# Single changes in a nanobody against a Comamonadaceae excisionase

The starting design was a nanobody (VHH) modelled against a largely helical surface of an excisionase from Comamonadaceae, with all three CDRs and part of its framework in contact.

Target sequence: MKHTVTPKASTGTTVQPSIEPEWVLAAKYHELTGVTPTAVHQRRKEGKWLDGTHCAVINRRLYVNVRKADEWIRNQISQRQRAF

Starting nanobody: EVQLVESGGGLVQPGGSLTLSCAASGFTFSHLIMAWYRQAPGKKRELVAGILTTGRTFYMDSVKGRFTISRDNAKNSVYLQMNSLRAEDTAVYYCARHDVDDPSGSIEIDSWGQGTLVTVSS

The two are predicted to dock like this:
């Protein structure tokens, strides 16, 4: 005998605050953008991303500033325009 | 196998509008930076607009306020809405994707579409 359950319609206004954190863990940044923590570390090592601007290490965890990272990426794309 | 296919180009009068589309296949589209470039006859290919993985957009100054880039990750597509077209907007328009995860930390163009021609003429 199969048990049939009539689904109850979920009716509710859920107010989700629109939170776009400025600083996120490198692992979360990878989830959001596809940029791996390896790429973040390499950009730091080469001086392309600066601590306190694009990234930071706090309590031995690597964080990324999403807005500053986007600004840097946009600038990289604009600079490569001349190579075409 | 990565393919980018542009469409929506054509002949339009000054002041008119067109919507360009770029369909992508074979990758995780939501993790791509997408951009539109254009090349007018006798000129270098130039960036027109881009849309980052975060959804943040950017435009060259000459198209700001007239063009809008957008993406639909469910359809693996990026769009360029072009309004108030001018003769100087005449060009072949190319969709491009930028690599976000080069181990060297560089941002490079991975691939281009074949282009779609936009002609703005009386």

Structures and outcomes alike came from computational prediction, and real binding may differ. Numbering runs sequentially along each chain and follows no antibody scheme.

CDR1 lay against target Thr33 and Gly34, while CDR2 surrounded target Asp70 and reached Arg74 and Ile77. CDR3 stretched from the target loop at Val35 and Thr36 to the helix carrying Trp72 and Ile73, and the framework met target Ile77, Gln81 and Phe84. Each mutant carried one change to the nanobody and was compared with the baseline, the best design up to that point.

## Glu108Asn

Glu108Asn in CDR3 was predicted to be tolerated, and the baseline stayed as it was. The glutamate had only grazed target Arg80, whereas the asparagine formed a hydrogen bond with it. Giving up a negative charge near an arginine may have offset the new bond.

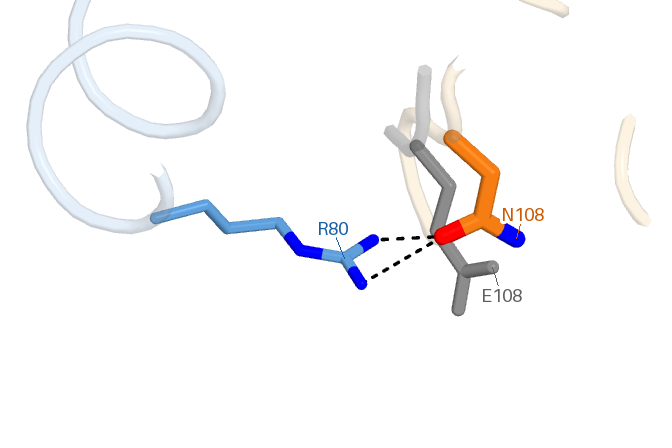
Glu108Asn beside target Arg80, with the old side chain in gray, the new one in orange and the target in blue. In every panel, a dashed line is a polar contact in that particular model; the text counts only contacts that most of the models share.

## Pro103Ser

The computed effect of Pro103Ser in CDR3 was neutral, and it was not kept. Both residues merely brushed target Gln42. Binder Asp102 and Ser106 gained hydrogen bonds to target Thr36 and Lys48, respectively, while binder Val100 lost its contacts and Asp101 lost one bond, apparently an even trade.

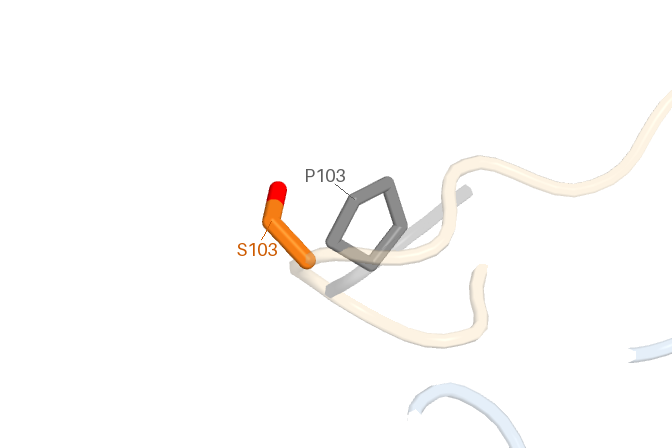
Pro103Ser, with no target residue near enough to draw.

## Phe58Gly

Phe58Gly in CDR2 was computed to be unfavorable and was dropped. The ring had rested against target Arg74 and Ile77, but glycine kept only a faint contact with Arg74. The lost packing probably outweighed a new backbone hydrogen bond from binder Ser104 to target Lys48.

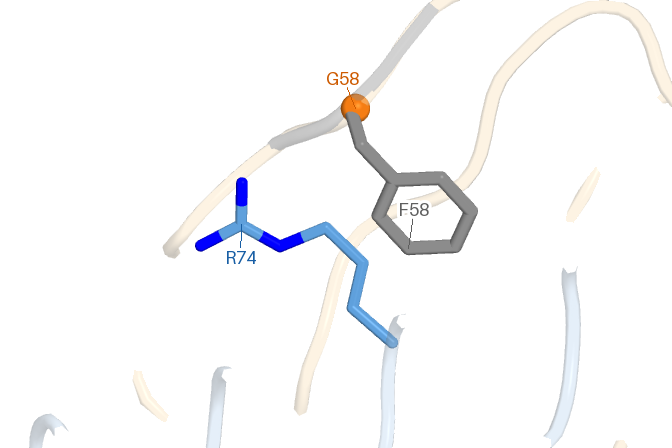
Phe58Gly near target Arg74, with the old binder laid onto the new pose.

## Leu52Arg

Leu52Arg in CDR2 was predicted to be severely damaging and was discarded. Leucine had packed against target Asp70, whereas the mutant could not be placed on the target with confidence. Although arginine can pair with aspartate, binder Arg56 already did so, and a second long, charged side chain may not have fitted.

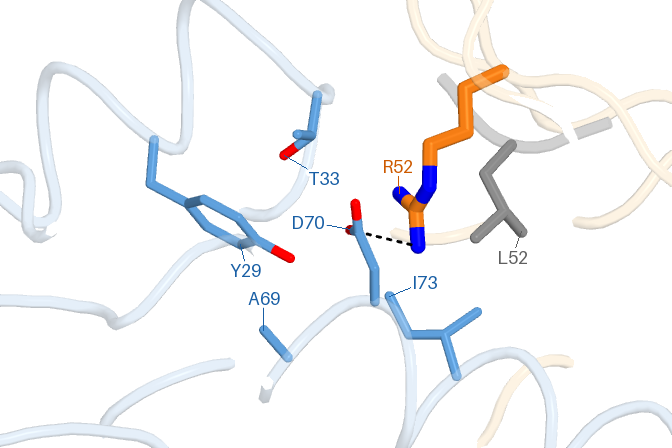
Leu52Arg among target Tyr29, Thr33, Ala69, Asp70 and Ile73.

## Thr53His

The predicted effect of Thr53His in CDR2 was negative, so threonine stayed. Both side chains lay against target Thr33. In CDR3, however, Val100 lost its contacts with target Val35 and Arg43, and Asp101 lost its bond to the backbone of target Thr36. The bulkier ring may have disturbed the seating of that loop.

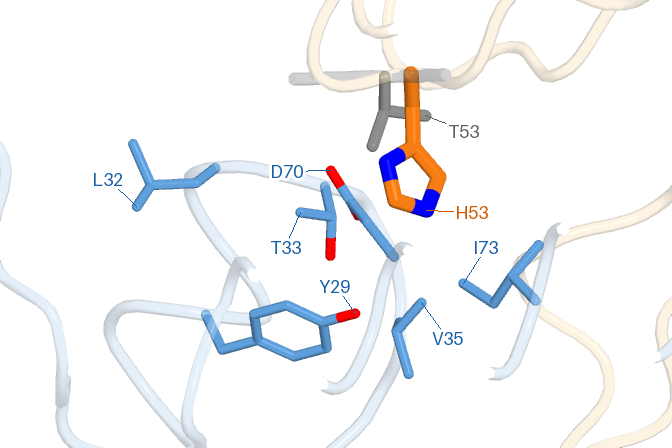
Thr53His with target Tyr29, Leu32, Thr33, Val35, Asp70 and Ile73.

## Ser104Ile

Ser104Ile in CDR3 was predicted to be tolerated, leaving the baseline unchanged. Serine had skimmed target Gln42, Glu46 and Lys48, and isoleucine made a backbone hydrogen bond to that lysine. Its hydrophobic side chain found no steady packing, which may be why it added nothing.

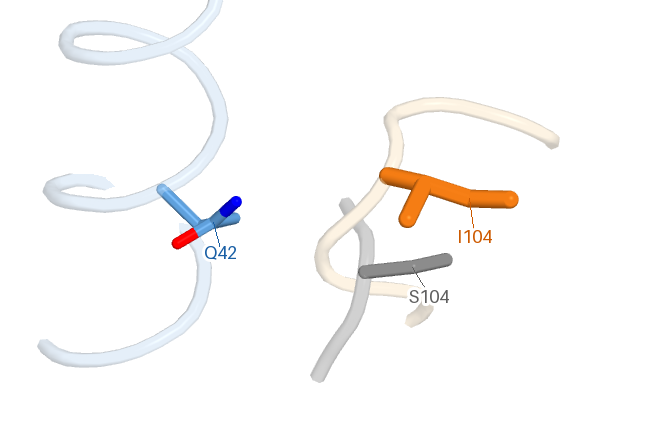
Ser104Ile near target Gln42.

## Leu32Asn

Leu32Asn in CDR1 was computed to be favorable, and this mutant became the baseline. Neither residue touched the target consistently. Binder Leu47 gained packing against target Ser78, as did binder Val100 against target Gly34, but CDR3 lost hydrogen bonds to target Thr36 and Arg43. These contacts did not clearly explain the gain.

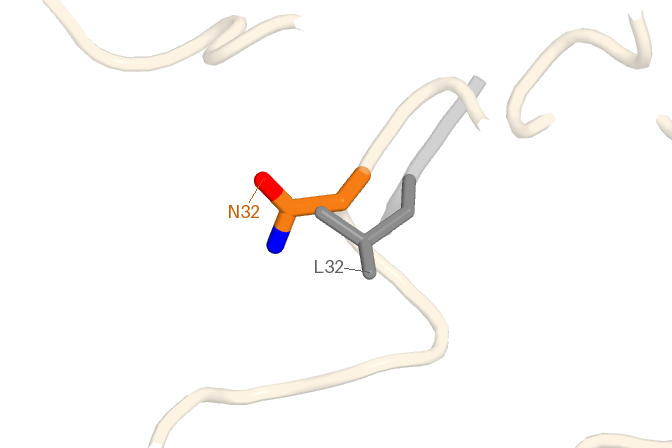
Leu32Asn, with no target residue close enough to show.

## His31Asn

His31Asn in CDR1 had a negative predicted effect and was set aside. Histidine had lain against target Thr33 and Gly34, which the smaller asparagine hardly reached. The flat ring probably covered this helix-to-loop junction better than an amide could.

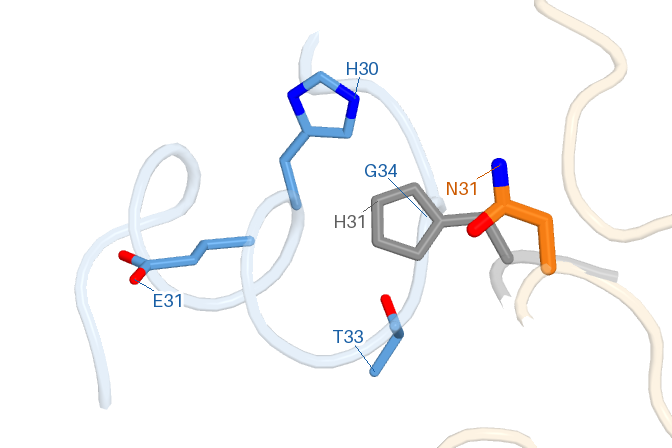
His31Asn beside target His30, Glu31, Thr33 and Gly34.

## Gly105Gln

Gly105Gln in CDR3 was computed to be neutral and was not carried forward. Glycine's backbone hydrogen bond to target Arg43 gave way to glancing contacts with target Glu46, Lys48 and Trp72. Binder Val100 and Asp101 recovered their hydrogen bonds, while binder Leu47 left target Ser78, so gains and losses seemed to cancel.

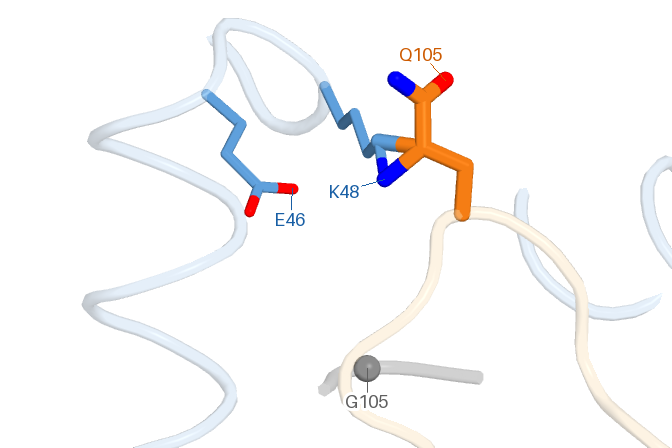
Gly105Gln near target Glu46 and Lys48, with the old binder superimposed on the new pose.

## Ile33Tyr

Ile33Tyr in CDR1 was predicted to be damaging, and isoleucine was retained. Tyrosine kept the contact with target Ile77 and added Ile73, which binder Leu52 now met too. Binder Val100 and Asp101 regained hydrogen bonds, although binder Gly105 lost its bond to target Arg43. The added contacts left the poorer result unexplained.

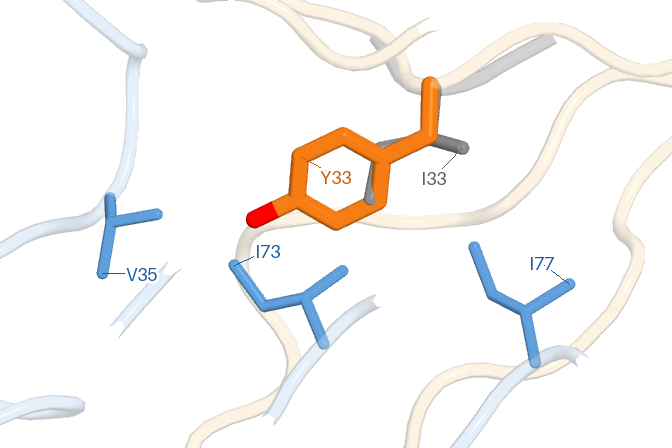
Ile33Tyr with target Val35, Ile73 and Ile77.

## Leu52Arg on the Leu32Asn baseline

On the baseline carrying Leu32Asn, Leu52Arg was again computed to be highly unfavorable and was dropped. Leucine had sat against target Asp70, and arginine once more left the complex without a reliable arrangement. The repeat suggested a poor local fit that the CDR1 change did not relieve.

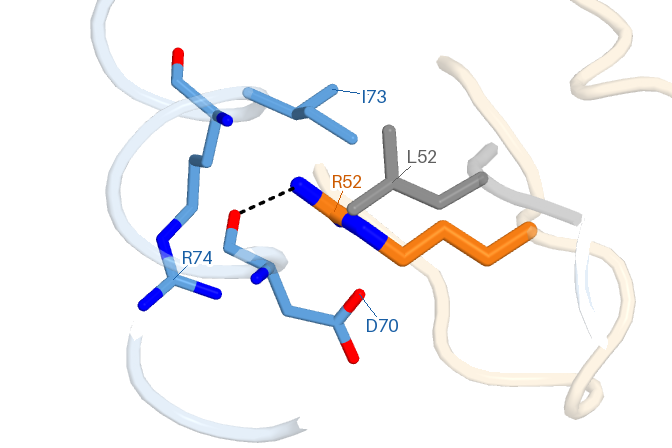
Leu52Arg beside target Asp70, Ile73 and Arg74.

## Val100Pro

Val100Pro in CDR3 was predicted to be advantageous and joined Leu32Asn in the baseline. Valine had packed against target Gly34 and Val35. Proline kept the Val35 contact and restored a backbone hydrogen bond to target Arg43.

Its neighbor, binder Asp101, gained packing on target Val35 and recovered its bonds to target Thr36, although binder Leu47 and Gly105 lost their links to target Ser78 and Arg43, respectively. Proline restricts the backbone and may have held the loop in a shape that presented Asp101 well.

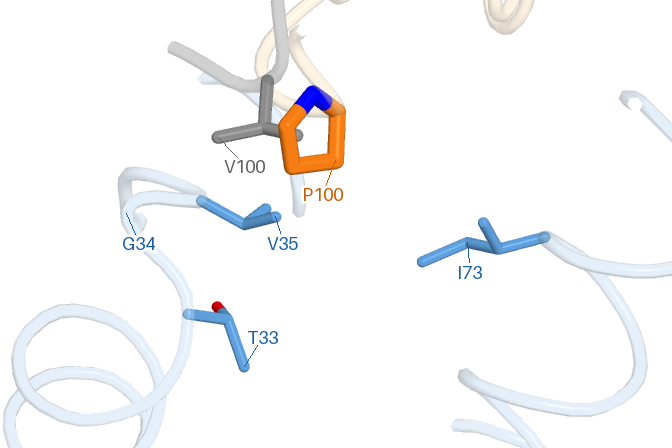
Val100Pro among target Thr33, Gly34, Val35 and Ile73.

## Asp101Trp

The predicted effect of Asp101Trp in CDR3 was strongly negative, and the baseline stood. Aspartate had packed against target Val35 and Thr36 and bonded to both the backbone and side chain of Thr36. Tryptophan only brushed target Gly34 and Ala39. Its large ring presumably could not stand in for a compact hydrogen-bond acceptor.

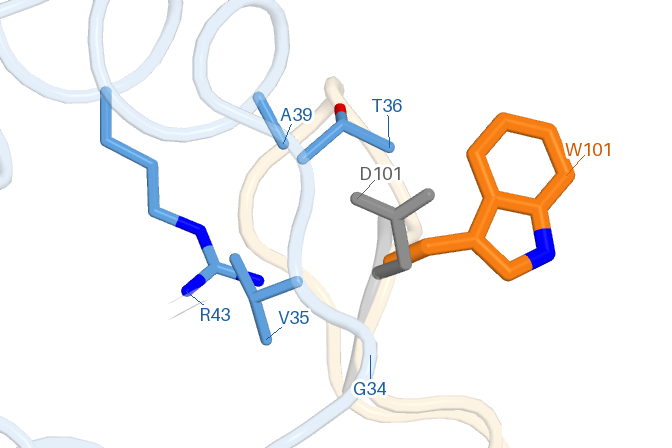
Asp101Trp with target Gly34, Val35, Thr36, Ala39 and Arg43.

## Asp101Lys

Asp101Lys was computed to be very unfavorable and was discarded. Lysine lay against target Gly34 but made none of the aspartate's bonds to target Thr36, and binder Ile107 lost its packing on target Trp72. An amine that donates hydrogen bonds was probably a poor match for a site suited to an acceptor.

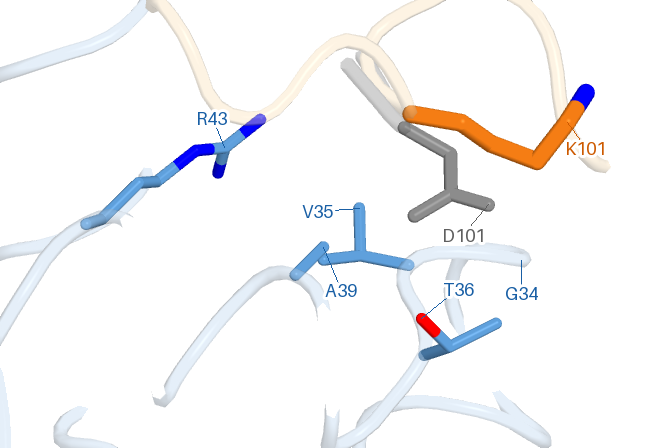
Asp101Lys beside target Gly34, Val35, Thr36, Ala39 and Arg43.

## Gly105Leu

Gly105Leu in CDR3 had a positive predicted effect and was added to the baseline. Glycine by then had only marginal contacts, whereas leucine settled against target Trp72, Ile73 and Gln76. Binder Ile107 exchanged target Trp72 for Arg80, and binder Ser104 lost a backbone bond to target Lys48. The branched, nonpolar side chain probably helped by covering a hydrophobic patch that glutamine had scarcely reached.

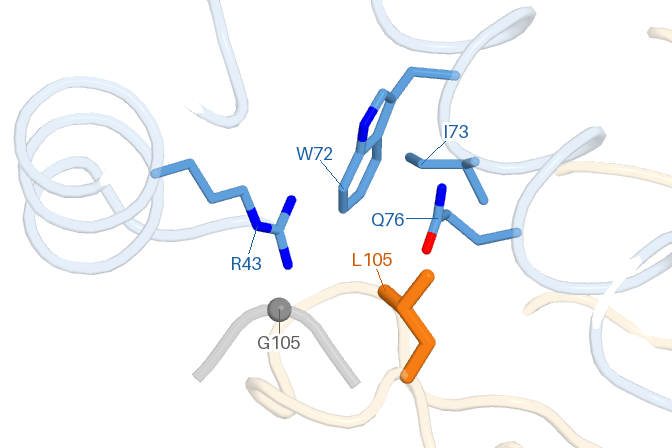
Gly105Leu with target Arg43, Trp72, Ile73 and Gln76, the old binder laid onto the new pose.

## His98Pro

His98Pro in CDR3 was predicted to be highly damaging and was not kept. Histidine had rested on target Ile77, and the mutant had no dependable placement on the target. Proline removes both the imidazole and the backbone NH, so it may have distorted the base of the loop as well as losing a contact.

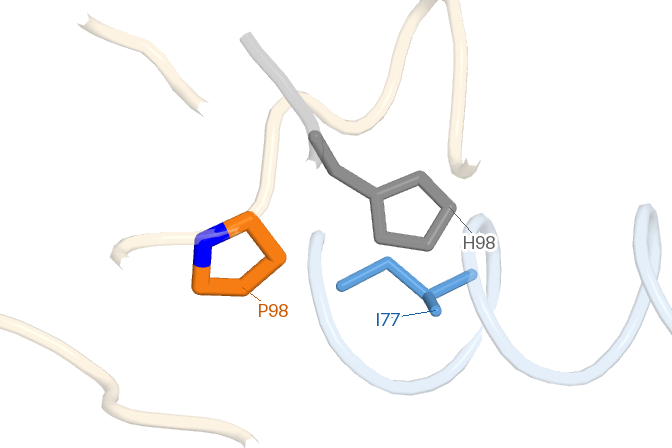
His98Pro near target Ile77.

## Asp101Pro

For Asp101Pro in CDR3, the predicted effect was large and negative, so aspartate remained. Proline lost the bonds to target Thr36 and only grazed target Val35 and Arg43. Binder Leu105 also came off its patch, although binder Tyr37 gained packing on target Gln81. Losing the polar anchor while constraining the backbone probably unsettled much of CDR3.

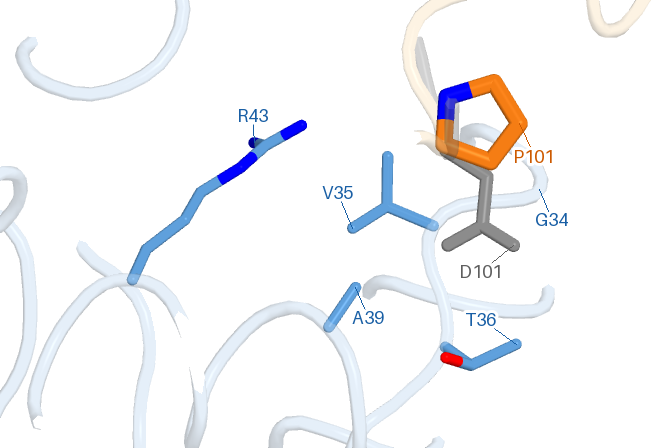
Asp101Pro among target Gly34, Val35, Thr36, Ala39 and Arg43.

## Leu105Ser

Leu105Ser in CDR3 was computed to be unfavorable, and leucine stayed. Packing against target Trp72, Ile73 and Gln76 was replaced by a faint contact with target Lys48, and binder Ile107 left target Arg80. Serine was probably too small and polar to cover the patch.

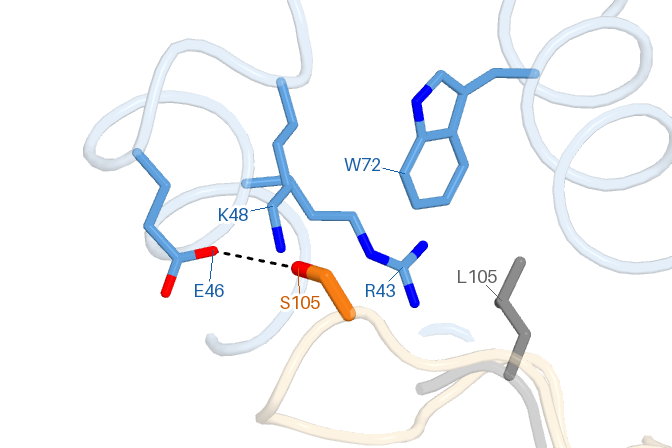
Leu105Ser with target Arg43, Glu46, Lys48 and Trp72, the old binder superimposed on the new pose.

## Leu32Asn + Val100Pro + Gly105Leu

The best design overall carried Leu32Asn + Val100Pro + Gly105Leu. It was computed to be far more favorable than the start, and its interface was predicted with confidence.

Final nanobody: EVQLVESGGGLVQPGGSLTLSCAASGFTFSHNIMAWYRQAPGKKRELVAGILTTGRTFYMDSVKGRFTISRDNAKNSVYLQMNSLRAEDTAVYYCARHDPDDPSLSIEIDSWGQGTLVTVSS

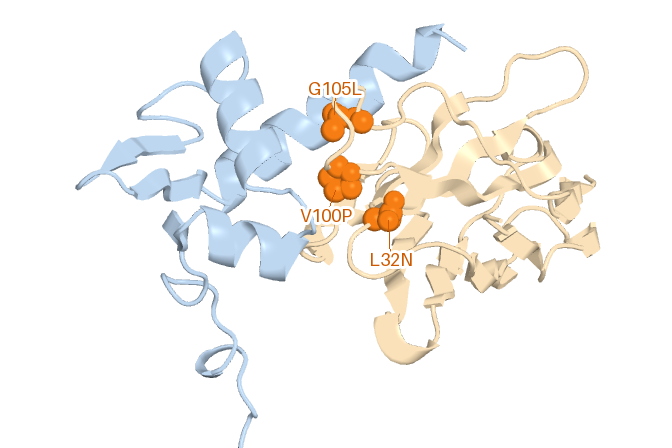
The final complex, with the target in pale blue, the binder in pale orange and the side chains of Leu32Asn + Val100Pro + Gly105Leu as orange spheres.

The predictions favored a compact hydrogen-bond acceptor, binder Asp101, facing target Thr36, with proline just before it. Along the target helix they favored nonpolar or ring-shaped side chains: binder Leu105 on target Trp72, Ile73 and Gln76, and binder Ile33, Phe58 and His98 around target Ile77. Target Asp70 was met by binder Leu52, with a hydrogen bond from Thr54 and a salt bridge from Arg56, though the latter two were never varied. Binder His31 and Thr53 were preferred against target Thr33, and asparagine at binder position 32 helped without any steady contact.

In the binder, the predictions argued against tryptophan, lysine or proline at 101, arginine at 52 and proline at 98 most strongly. They also disfavored shrinking His31, Phe58 or Leu105, and putting larger rings in place of Ile33 or Thr53.